Mutations in a minibinder against a Longispora anti-sigma factor antagonist

The target was an anti-sigma factor antagonist from Longispora.

Target sequence: MAQWGIDETGLTIGFDDRDGCRVLTLTGVMDLAMLGAQERELIGLASGAPGRATVIDLSGVQFCDSTGLGVLVRAAKSLWELGGSLCLAAAQPWVQKIIVTSGMHLAIPLHPTPESARAAAIAAVARLDADETPTG

Starting binder sequence: MDEVFERLRRLEPGSRTFRRHEPEIRRVIRRRAGRDEEELFERLSLAISVFEAAGDEDDALFERWLEAIAA

All structures and binding changes described here are computed predictions, not experimental observations.

The first candidate carried A68R, and its predicted effect was positive. In the binder's fourth helix, arginine kept the contact that alanine had made with target L106, while binder W65 gained one with target A107. The longer side chain may have covered this nonpolar patch better. This became the running best.

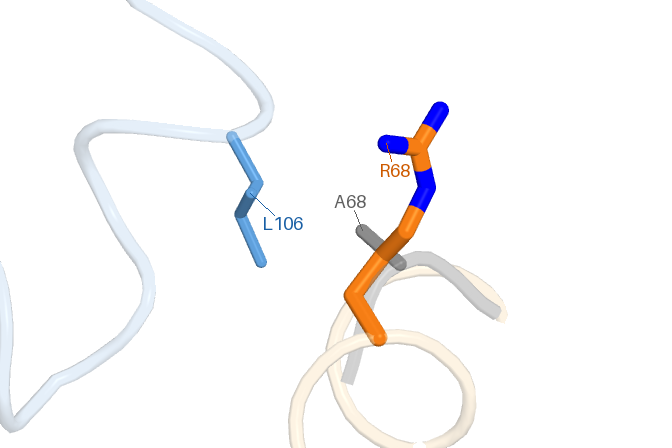
A68R beside target L106, with the old side chain in gray, the new one in orange and the target in blue. Each close-up shows one of several predicted models, with close polar atoms joined by dashes; the text counts only contacts that most of the models share.

I69N, at the next position, had a strongly negative predicted effect. The isoleucine had only grazed target S102, and with asparagine no reliable complex was modelled. So light a contact did not explain the loss, and the mutation was set aside.

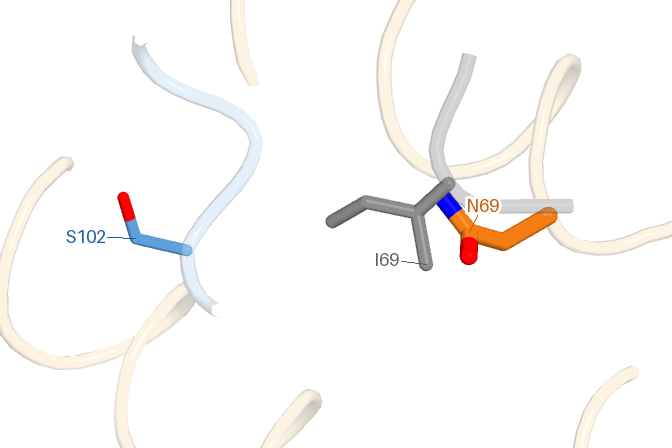
I69N with target S102.

For L46E+A54D, both in the third helix, the predicted effect was strongly negative. Binder L46 had rested against target I98, T101 and S102, while A54 lay against target G70 and V73, its backbone hydrogen-bonded to target R74. The binding mode became uncertain, plausibly because carboxylates are costly to bury, though either mutation could have been responsible.

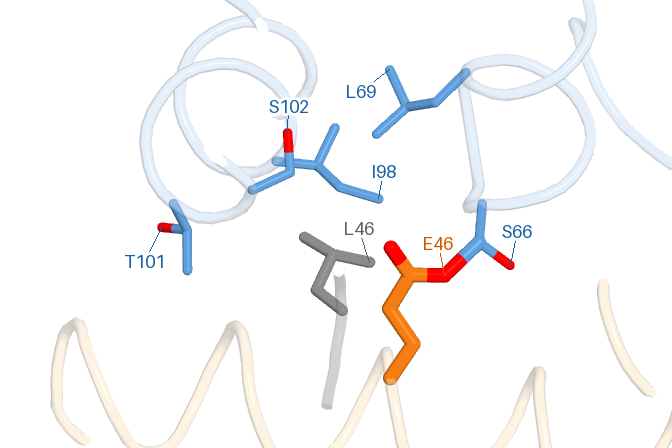
L46E with target S66, L69, I98, T101 and S102.

V50T produced a large negative predicted effect. The valine, in the third helix, had fitted against target S66 and L69, and the variant could not be placed reliably. Threonine has nearly the same shape but trades a methyl for a hydroxyl, suggesting that this spot needed a nonpolar side chain.

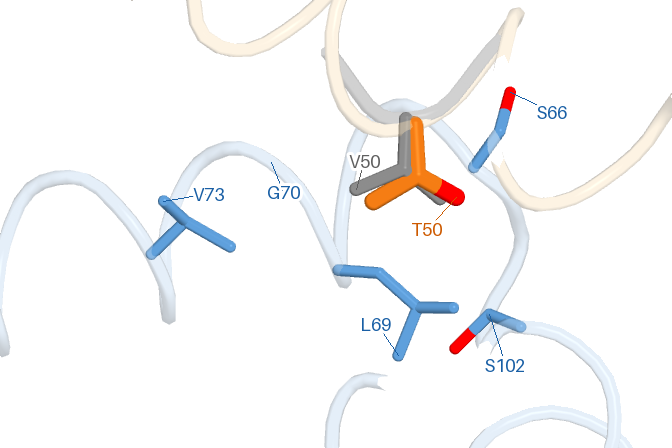
V50T with target S66, L69, G70, V73 and S102.

The predicted effect of R43N+A54Q was strongly negative. In the running best, binder R43 touched target T101 and hydrogen-bonded to the backbone of target V100 and T101. Asparagine may have been too short for that, and glutamine too bulky for alanine's place against target G70 and V73. No dependable complex emerged to distinguish these explanations.

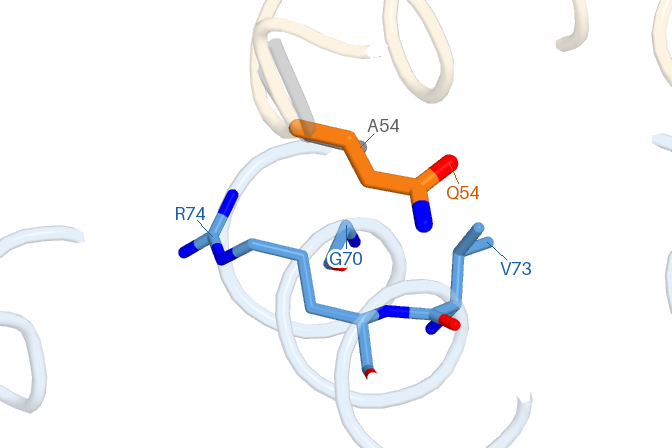
A54Q laid onto the earlier design's pose, with target G70, V73 and R74.

A53Q+A54E+W65I gave a sharply negative predicted effect. Both binder alanines had bonded through their backbones to target R74. Binder W65, in the fourth helix, had covered target S102, G103, M104 and A107 and hydrogen-bonded to the S102 backbone. Isoleucine has neither the broad ring nor its NH donor, but with several changes and an unresolved binding mode, no single cause could be assigned.

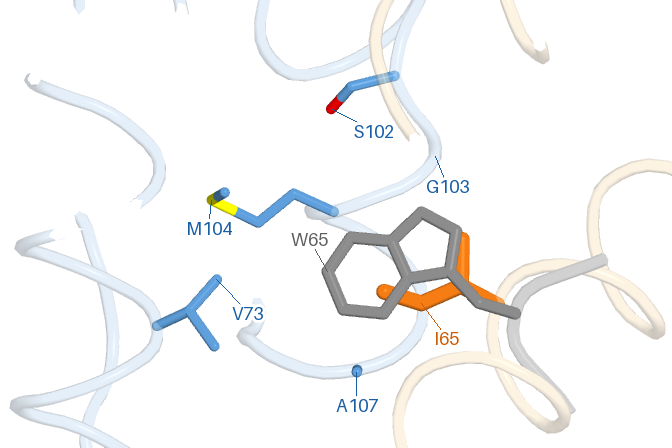
W65I with target V73, S102, G103, M104 and A107.

With E24I+S49E, the predicted effect was positive. Binder position 24, in the second helix, had no persistent target contact before or after. In the third helix, S49 had only brushed target S66, whereas the longer glutamate settled against it. That contact may have helped, although the mutations were not tested apart. Both entered the running best.

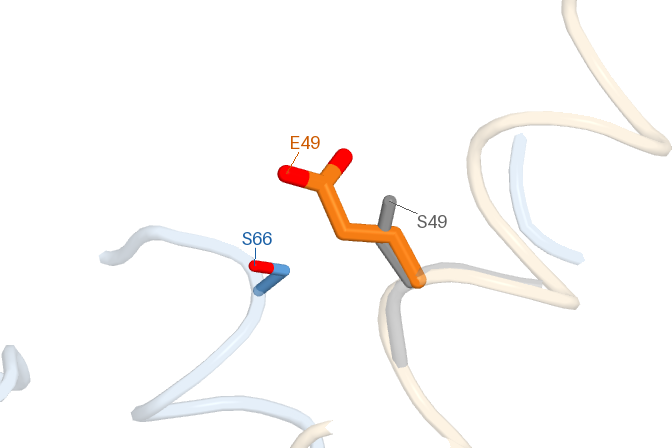
S49E with target S66.

R32H had a negative predicted effect. Neither arginine nor histidine at this second-helix position made lasting contact with the target, so the interface offered no explanation. The running best kept its arginine.

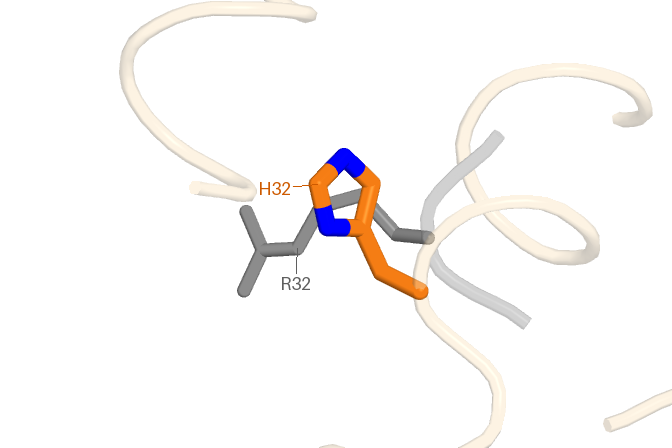
R32H, with no target residue close enough to be drawn.

For E52I, the predicted effect was large and negative. Binder E52 had no steady contact with the target, yet the variant yielded no reliable complex. Replacing a charge with a branched hydrophobic group may have disturbed the third helix, but the contacts did not show why.

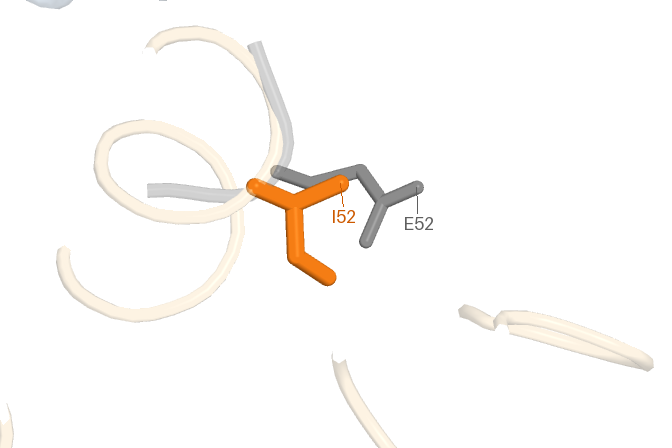
E52I, with no target residue close enough to be drawn.

V50S+R68M was strongly negative in its predicted effect, leaving the binding mode uncertain. Serine put a small polar group where binder V50 had met target S66 and L69, echoing V50T. Binder R68 by now both touched target L106 and hydrogen-bonded to its backbone, and a methionine side chain cannot donate such a bond. Either loss could have mattered.

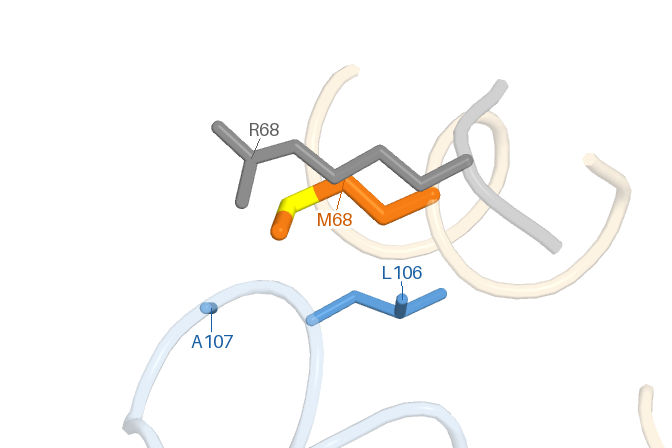
R68M laid onto the earlier design's pose, with target L106 and A107.

L61F+I69N, both in the fourth helix, had a strongly positive predicted effect. Phenylalanine kept the leucine's contacts with target K77 and W80 and also reached target A107. Binder I69 had only skimmed target S102, G103 and L106, whereas asparagine hydrogen-bonded to the backbone of target T101 and S102 and lay against G103.

An aromatic ring suits a tryptophan and the aliphatic stem of a lysine, and an amide suits exposed backbone. Since I69N had fared badly before, its value apparently depended on context, perhaps on F61 or the intervening E24I+S49E. L61F was never tested alone. The pair was carried into the running best.

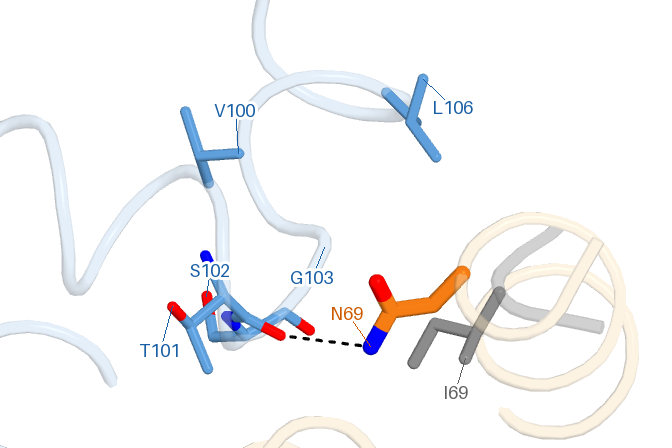
I69N with target V100, T101, S102, G103 and L106.

The loop mutations P13G+G55D gave a strongly negative predicted effect. Binder position 13 stayed clear of the target, and position 55 only grazed target R74 as either residue, forming no salt bridge. Elsewhere, binder R68 lost its hydrogen bond to target L106. Exchanging a rigid proline and a flexible glycine may have altered the loops and shifted the helices.

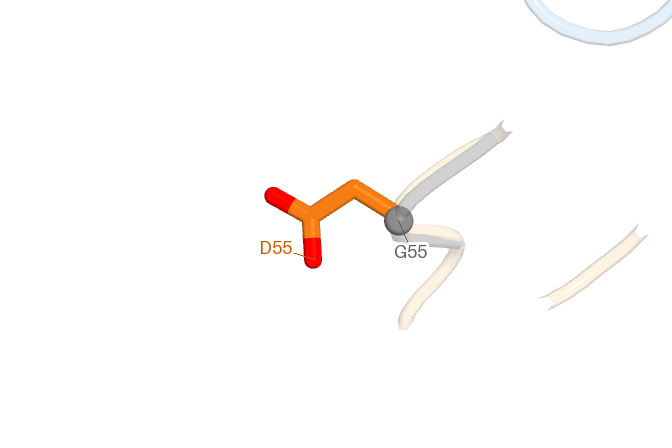
G55D, with no target residue close enough to be drawn.

For L46A+E49K, the predicted effect was markedly negative. Alanine at binder position 46 kept target S102 but lost I98 and T101. Lysine at 49 leaned on target S66, which the glutamate only brushed in the running best. Binder V50 also lost target S66, F61 lost target A107, and R68 lost its bond to target L106. Removing the leucine's bulk may have loosened the whole interface, although the charge reversal could have contributed.

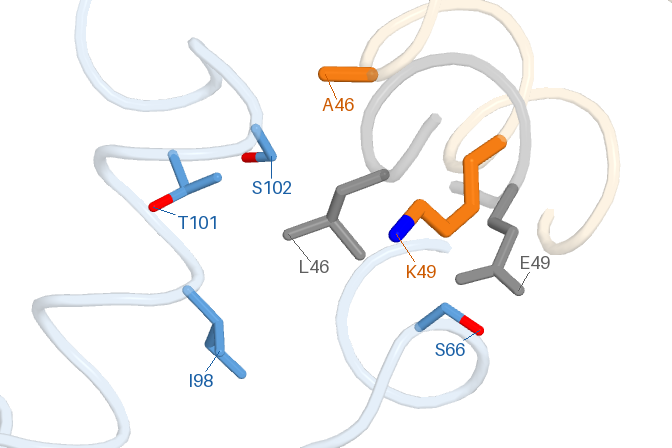
L46A+E49K with target S66, I98, T101 and S102.

The predicted effect of E37P was essentially neutral. This third-helix position made no lasting target contact as either residue. Binder F61 lost its contact with target A107 at no evident cost, and the running best stayed as it was.

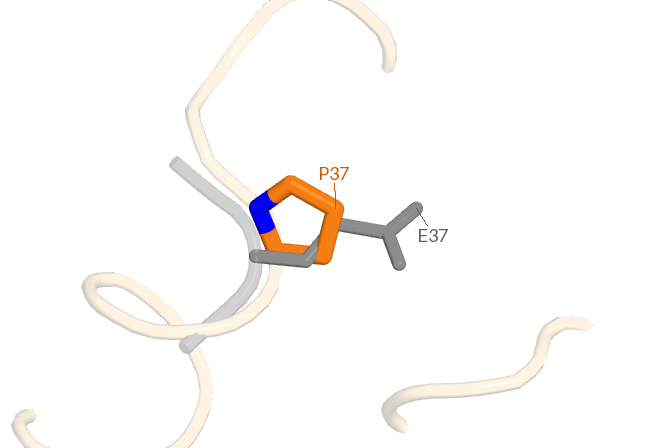
E37P, with no target residue close enough to be drawn.

D58W+N69Q had a large negative predicted effect. Tryptophan removed the charge with which binder D58, in a loop, had formed a salt bridge to target K77. Glutamine kept the amide of binder N69 but moved it one carbon farther out, possibly spoiling its bonds to the backbone of target T101 and S102. No reliable complex was available to check either idea.

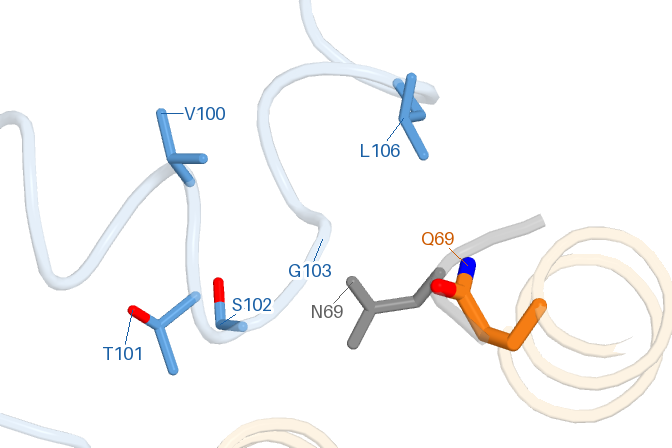
N69Q laid onto the earlier design's pose, with target V100, T101, S102, G103 and L106.

E42Q+A53S+A54D, all in the third helix, gave a strongly negative predicted effect and no trustworthy placement. Binder E42 had only just reached target T101, while the alanines bonded through their backbones to target R74. As in the earlier candidates that altered A54, a larger polar group may not have fitted against target G70 and V73, though that change was never isolated.

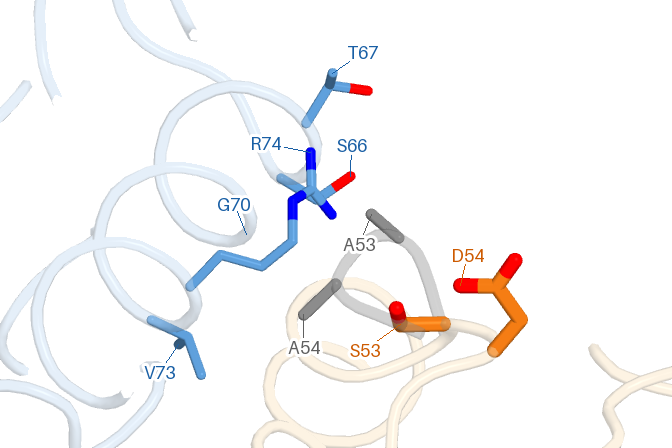
A54D and A53S laid onto the earlier design's pose, with target S66, T67, G70, V73 and R74.

With L46F+F61Y, the predicted effect was strongly negative, and the binding mode was unresolved. Phenylalanine may have crowded the leucine's site against target I98, T101 and S102. Tyrosine added a hydroxyl to the ring that had rested on target K77, W80 and A107, where it may have lacked room or a partner.

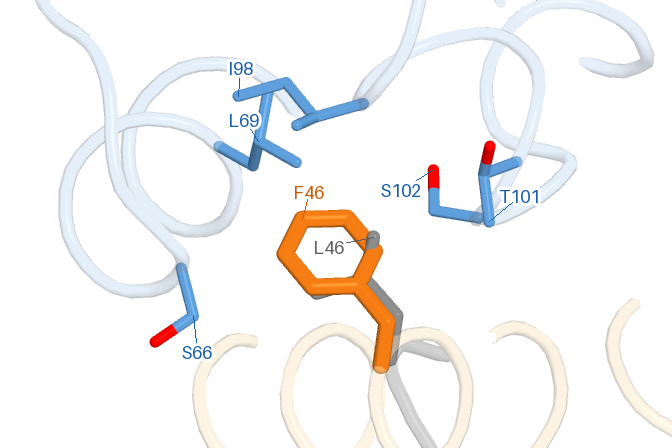
L46F with target S66, L69, I98, T101 and S102.

R32H+E37P+D59P had a positive predicted effect. None of these binder positions held a target contact before or after, and binder F61 and W65 lost contacts with target A107 and S102, respectively, so the contacts did not explain the gain. Proline near the start of the fourth helix may have steadied the fold, but D59P was not tested alone, and separately R32H had been negative and E37P neutral. All three joined the running best.

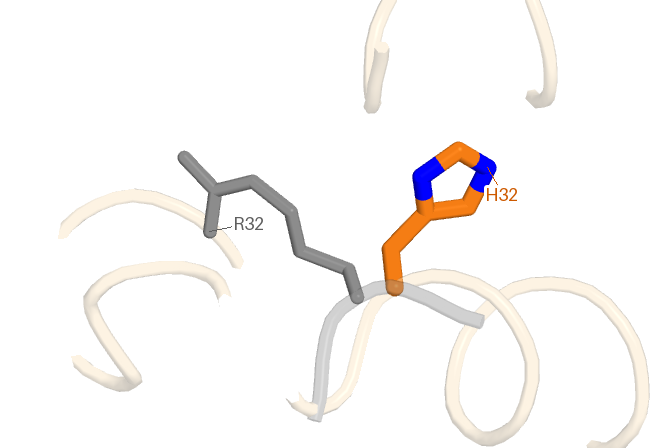
R32H, with no target residue close enough to be drawn.

The predicted effect of R43E+E49K was strongly negative. Binder R43 had lain against target T101, and E49 had lightly touched target S66. These charge reversals in the third helix left no reliable complex. Neither residue had formed a salt bridge with the target, so the contacts gave little explanation, and the pair was dropped.

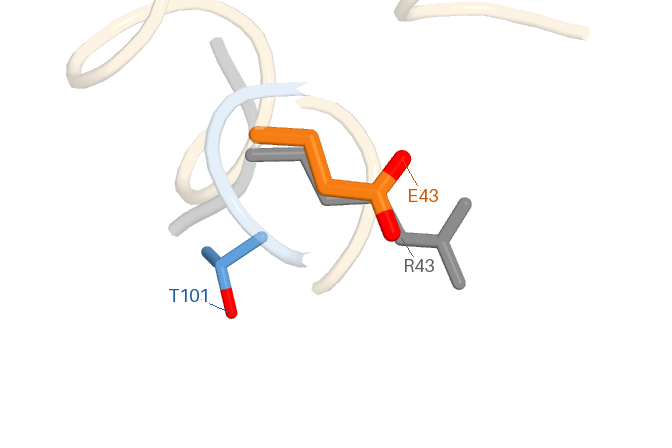
R43E with target T101.

The best design overall combined E24I, R32H, E37P, S49E, D59P, L61F, A68R and I69N. Its predicted binding was far better than that of the start, and its interface was modelled with confidence.

Final binder sequence: MDEVFERLRRLEPGSRTFRRHEPIIRRVIRRHAGRDPEELFERLSLAIEVFEAAGDEDPAFFERWLERNAA

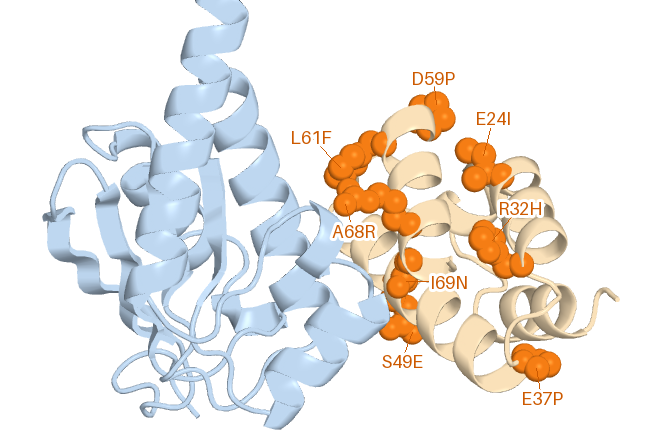
The final complex, with the target in pale blue, the binder in pale orange and side chains that differ from the start as orange spheres.

The predictions favored a close, largely nonpolar fit along the binder's third helix: leucine at 46 against target I98, T101 and S102, valine at 50 against target S66 and L69, and alanine at 54 against target G70 and V73. The backbone of binder A53 and A54 engaged target R74. Around this core, they favored binder R43 beside target T101, and the loop aspartates D56 and D58 paired with target K77.

On the fourth helix, the predictions favored aromatic rings and donors for the target's backbone. Binder F61 covered target K77 and W80, and W65 covered target V73, G103, M104 and A107 while bonding to S102. Binder R68 bonded to target L106, and N69 to target T101 and S102, though asparagine was favored only in designs that also carried F61.

The clearest things to avoid were a polar side chain at binder position 50 and isoleucine in place of E52, each unfavorable in a single mutation. Evidence from combined mutations also argued against resizing or charging L46, enlarging A54, replacing R43 or W65, putting lysine at 49 and lengthening N69. Positions away from the target shifted the predictions too, so they could not be treated as free to change.